Side-chain substitutions in a minibinder against a Bacillales AAA family ATPase

The target is an AAA family ATPase from Bacillales: MNNVYVITGPAGVGKSTVSKALSKRLENSAYISGDDLYHMHINGKQAPWDEQGTQLTWQHILSLTLNFLEAGCDVVIDYIAFPNEAAWLKKKLGENVNFSYIVLWTDEKTLIERDKMRQPDHQMGERSLELLNDFKNKELLWKAILETGDRPKINTELIVDEVLLGDRFKWGM

The starting minibinder is: QMSPGERRSQRKFMRELLREAQEVYEAGELEDEVRLLYIAIFEHFADVFDDPELDEFLAKLKQ

All structures and binding effects described here are model predictions and should not be taken as experimental findings.

The first mutant, H to N at position 44 in the binder's second helix, is predicted to perform like the starting design, which remains the running best. Histidine lies against target W105 and I145 and hydrogen-bonds to E147. Asparagine keeps I145 and exchanges the others for target W142, so the hydrogen bond appears dispensable.

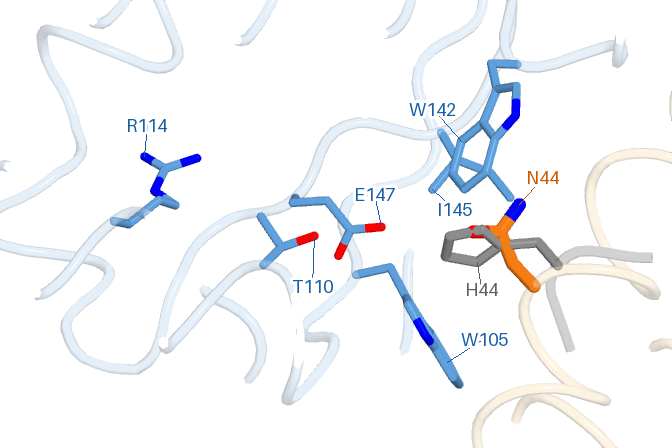
H to N at position 44, with the old side chain gray, the new one orange, and target residues including W105, W142, I145 and E147 blue. These views use one predicted model apiece and draw its polar contacts as dashes; only those that persist from model to model count as bonds in the text.

Versus the running best, Q to S at position 1 with H to K at position 44 is predicted to bind about equally well. The serine backbone hydrogen-bonds to target E108, while lysine retains only target W105. Binder F13 and F49 lose touch with target V103 and W105, respectively. These changes may be minor or may cancel.

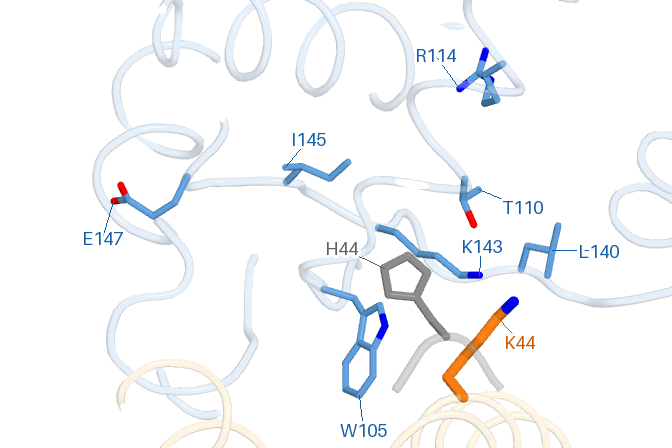
H to K at position 44, with target W105, I145 and E147.

With F to M at position 45, the modelled complex seems more tightly bound, and this mutant becomes the running best. Both side chains reach from the second helix to target W105, so the contacts do not explain the gain. Flexible methionine may fit the indole more comfortably than a rigid ring does.

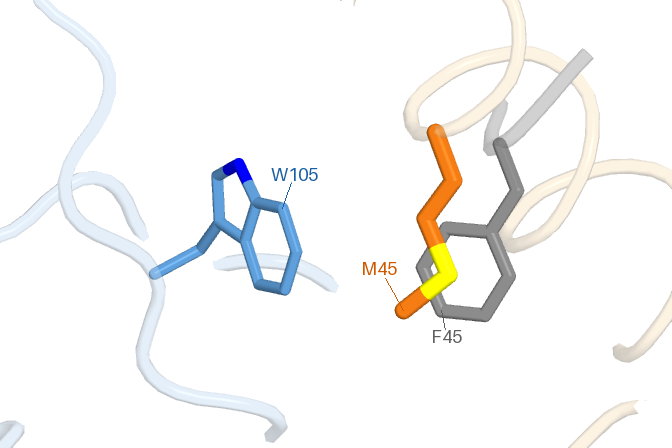
F to M at position 45, with target W105.

A mutant combining R to L at position 35 and M to Q at position 45 is predicted to underperform the running best by far. Binder R35 only grazes target L131, whereas M45 rests on target W105; the mutant cannot be placed reliably. A polar amide may suit the indole poorly, but neither substitution is tested alone.

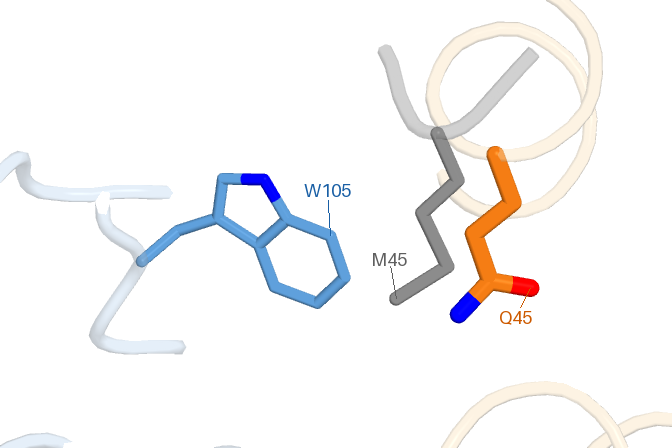
M to Q at position 45, with target W105.

Versus the running best, E to D at position 33 with I to K at position 41 is predicted to bind far worse, and its binding mode is uncertain. The original second-helix residues meet target W171 and I145, respectively. Shorter aspartate might miss glutamate's hydrogen bond to the tryptophan, or lysine might bring charge into a nonpolar contact.

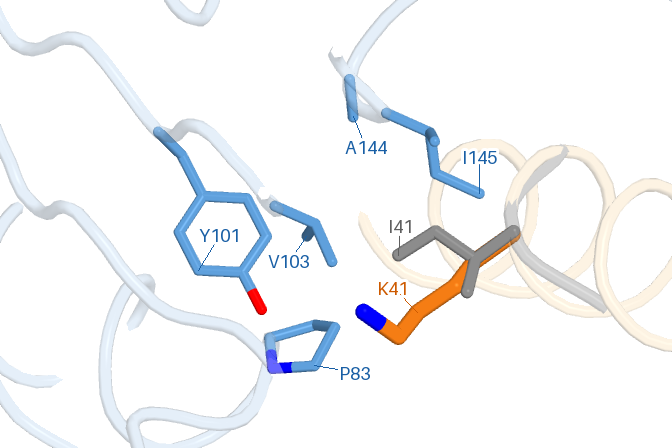
I to K at position 41, overlaid on the earlier pose, with target P83, Y101, V103 and I145.

With L to M at position 17, in the first helix, the modelled complex seems much more tightly bound. The substitution joins M45 in the running best. Leucine and methionine both touch target F82 and P83, so no new partner accounts for the gain; an unbranched chain may simply follow these rings more closely.

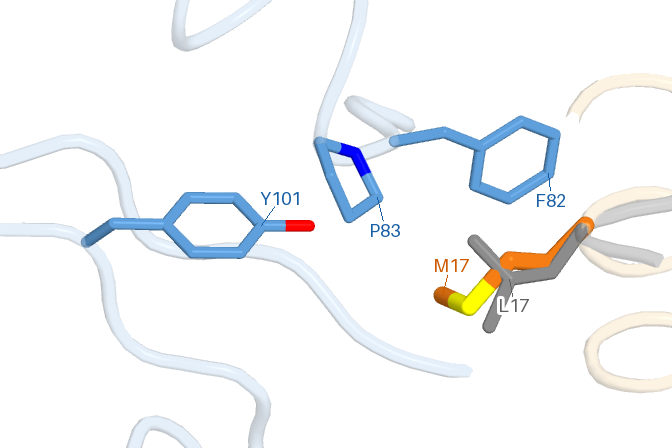
L to M at position 17, with target F82, P83 and Y101.

Assessed together, Y to Q at position 38 and H to I at position 44 are predicted to fall far short of the running best. Glutamine keeps tyrosine's partners, target P83 and N84, but hydrogen-bonds to the N84 backbone. Position 44 trades target I145 for W105, L111 and L141. The binder shifts, and its S9 and Q10 lose hydrogen bonds to the target backbone, a cost that new contacts apparently fail to repay.

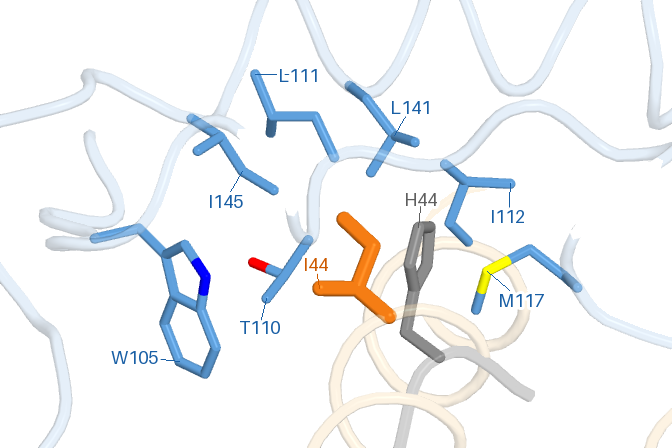
H to I at position 44, with target W105, L111, L141 and I145.

Versus the running best, Q to I at position 10 is predicted to bind far worse. This first-helix residue still meets target P10 and W105 but loses its hydrogen bond to the T106 backbone. Isoleucine, branched close to the main chain, seems to offer nothing in exchange.

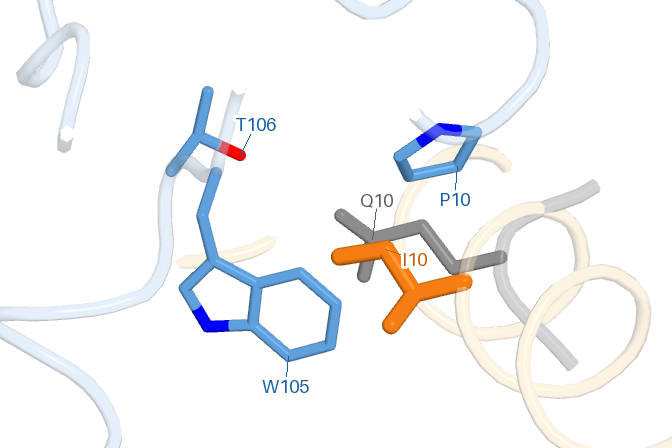
Q to I at position 10, with target P10, W105 and T106.

With F to L at position 13 and V to Y at position 48, the modelled complex seems much more loosely bound. Binder F13, in the first helix, nestles among target G9, P10, I80, F82 and V103, and leucine no longer reaches V103. Tyrosine lies against target W105 and hydrogen-bonds to D107. An underfilled pocket is a plausible cause, though the tyrosine could contribute.

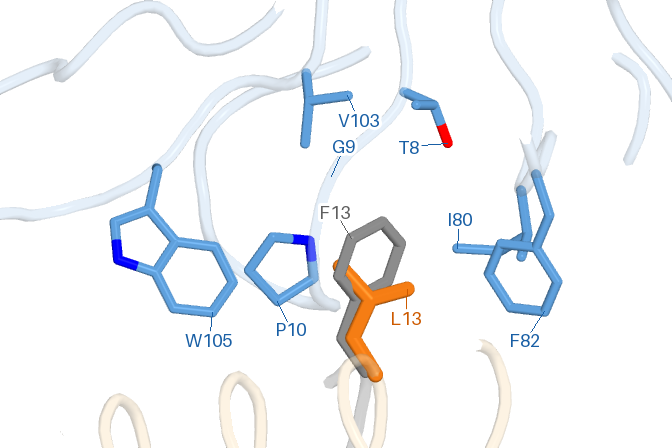
F to L at position 13, with target G9, P10, I80, F82 and V103.

A mutant carrying M to V at position 17 and E to D at position 20 is expected to trail the running best badly. Valine loses target P83, while aspartate, like glutamate, touches target F82 near the negative E85. The binder moves, separating its F13 from target F82. The shorter side chains may support the first helix less well.

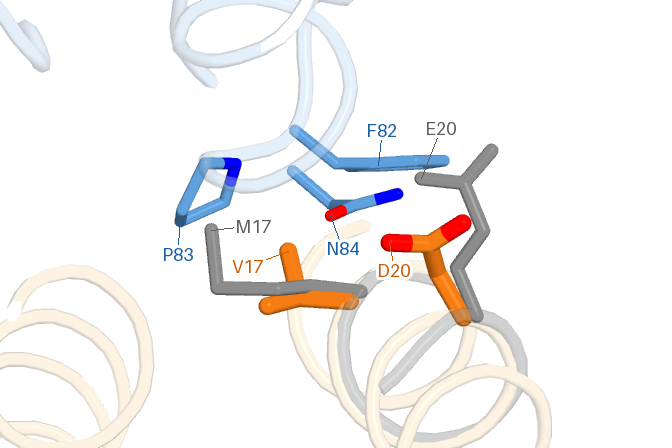
M to V at position 17 and E to D at position 20, with the old binder overlaid on the new pose beside target F82, P83 and N84.

Versus the running best, M to R at position 17 is predicted to bind far worse. No dependable arrangement of the complex emerges. Methionine's partners, target F82 and P83, are nonpolar and presumably cannot compensate for stripping water from a charged group.

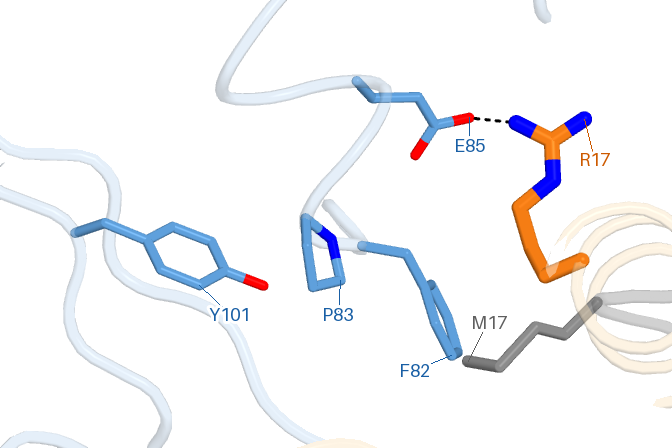
M to R at position 17, with target F82, P83, E85 and Y101.

With Q to V at position 10 and H to R at position 44, the modelled complex seems more loosely bound. Valine keeps target P10 and W105 but forfeits the hydrogen bond to T106. Arginine leaves target I145 for W142 and a salt bridge with E147, while binder Y38 and F49 lose target N84 and W105, respectively. The new ion pair appears insufficient to offset the losses.

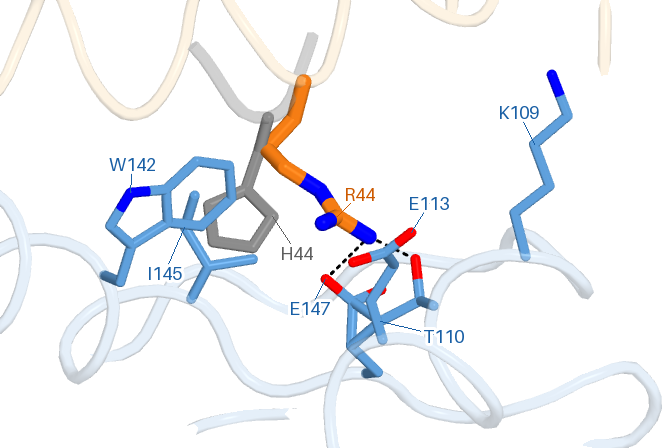
H to R at position 44, with target W142, I145 and E147.

Assessed alone, F to G at position 13 is predicted to underperform the running best severely, leaving the binder's placement unresolved. Glycine removes the ring that fills the hollow around target P10, I80 and F82, and it may also destabilize the helix.

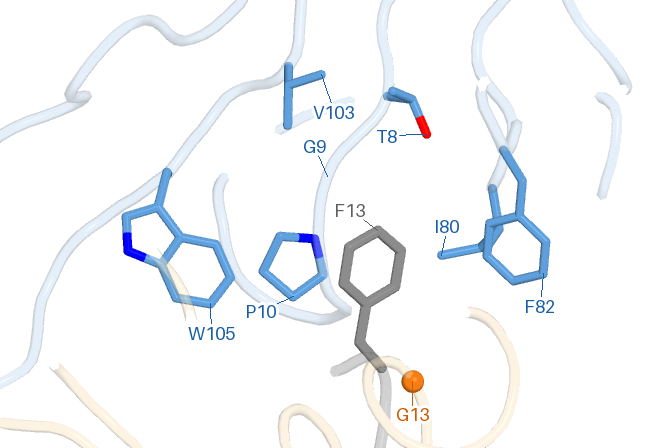
F to G at position 13, with target P10, I80, F82 and V103.

Versus the running best, Y to V at position 38 is predicted to bind worse. Valine still touches target P83 but gives up both packing and hydrogen bonding with N84, probably because it lacks tyrosine's reach and hydroxyl.

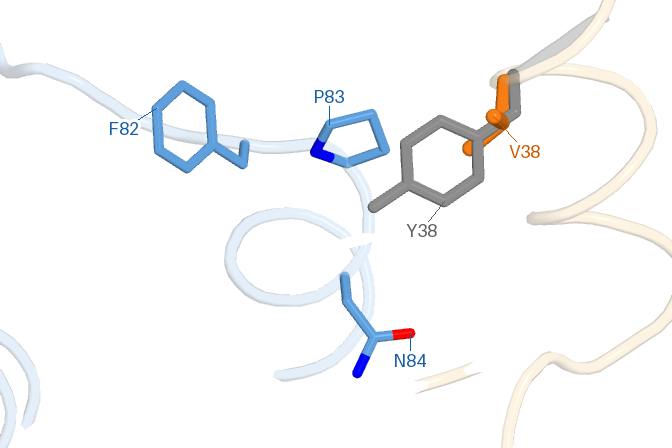
Y to V at position 38, with target F82, P83 and N84.

With Q to I at position 10 and M to Y at position 17, the modelled complex seems far more loosely bound. Isoleucine touches target T106 without glutamine's hydrogen bond. Tyrosine adds hydrogen bonds to target Y101 and the A81 backbone, but binder F13 loses target F82. Because this isoleucine is already very costly alone, tyrosine's own effect is unclear.

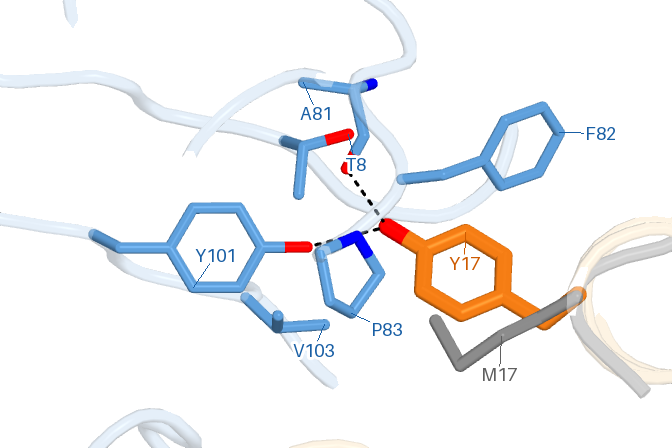
M to Y at position 17, with target A81, F82, P83 and Y101.

The mutant with E to Q at position 20 is predicted to perform like the running best and is not carried forward. Glutamine stays against target F82 and replaces an encounter between like charges with a hydrogen bond to target E85. Water may screen this pair enough that the exchange matters little.

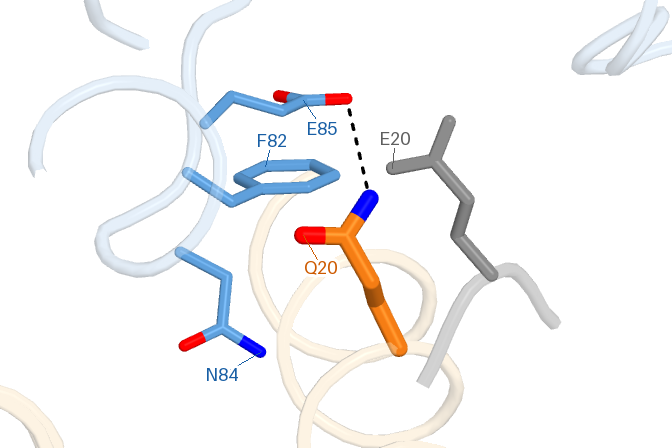
E to Q at position 20, with target F82, N84 and E85.

Versus the running best, E to Q at position 16 is expected to bind about equally well, and it too is set aside. Either side chain leans from the first helix onto target F82, suggesting that this contact does not depend on charge.

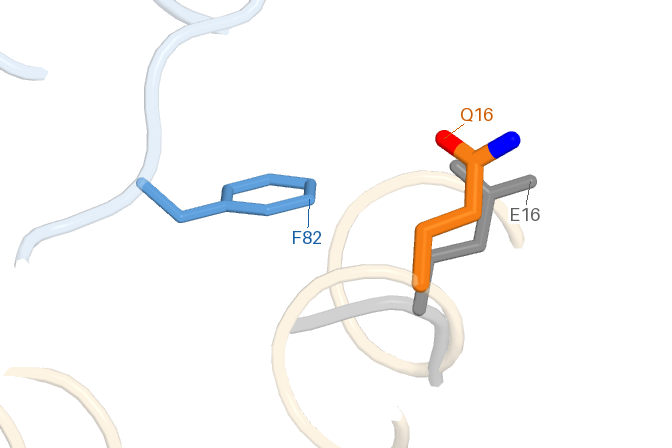
E to Q at position 16, with target F82.

With Q to F at position 10 and D to R at position 47, the modelled complex seems more tightly bound, and both substitutions enter the running best. Phenylalanine gives up the hydrogen bond to target T106 but spreads across P10, V13, W105 and T106. Arginine brushes target K109, T110 and I112, where aspartate has no lasting contact. The binder shifts, bringing its I41 against target P83. Broad aromatic packing may repay the lost bond, although neither substitution can be credited alone.

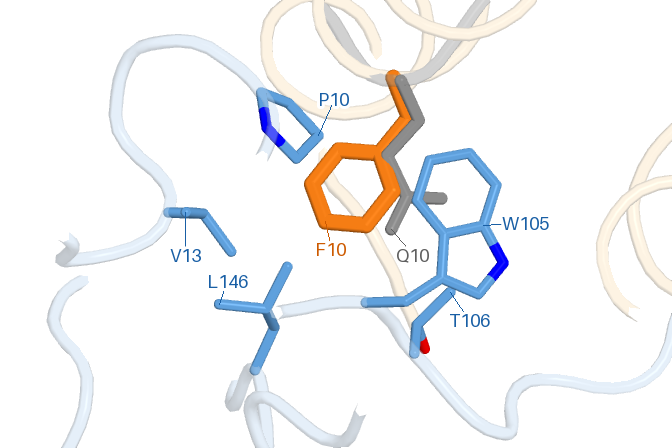
Q to F at position 10, with the old binder overlaid on the new pose beside target P10, V13, W105 and T106.

The best design overall carries F10, M17, M45 and R47. It is predicted to bind far better than the start, with a confidently modelled interface. Its sequence is: QMSPGERRSFRKFMREMLREAQEVYEAGELEDEVRLLYIAIFEHMARVFDDPELDEFLAKLKQ

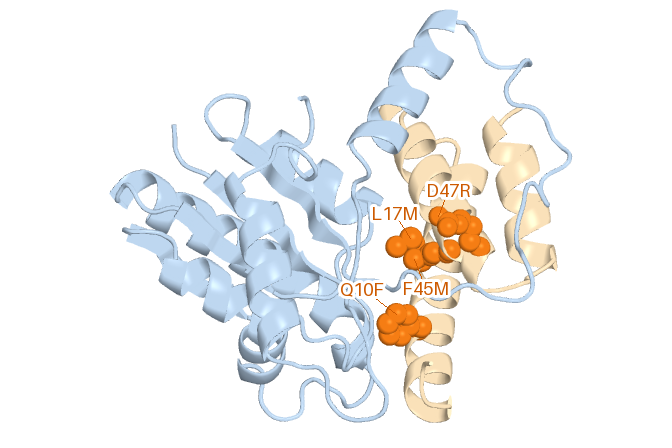
The whole final complex, with the target pale blue, the binder pale orange, and side chains that differ from the start as orange spheres.

The predictions favor a binder that covers the target's nonpolar surfaces around P10, F82, P83 and W105 with well-fitted side chains. On the binder, this means phenylalanine at position 13 and flexible, nonpolar methionine at positions 17 and 45. Position 10 does best with phenylalanine, seen only alongside R47, and otherwise with hydrogen-bonding glutamine. Tyrosine is preferred at position 38, although its hydrogen bond to target N84 is absent from the final complex. Binder positions 16 and 20 tolerate glutamine, and position 44 accepts asparagine or lysine.

The predictions disfavor arginine at position 17, glycine at 13, isoleucine at 10 and valine at 38. Paired substitutions also caution, less directly, against leucine at 13, valine at 10 or 17, lysine at 41 and glutamine at 45. An added hydrogen bond or salt bridge is no assurance of better predicted binding, particularly when nonpolar packing is lost along with it.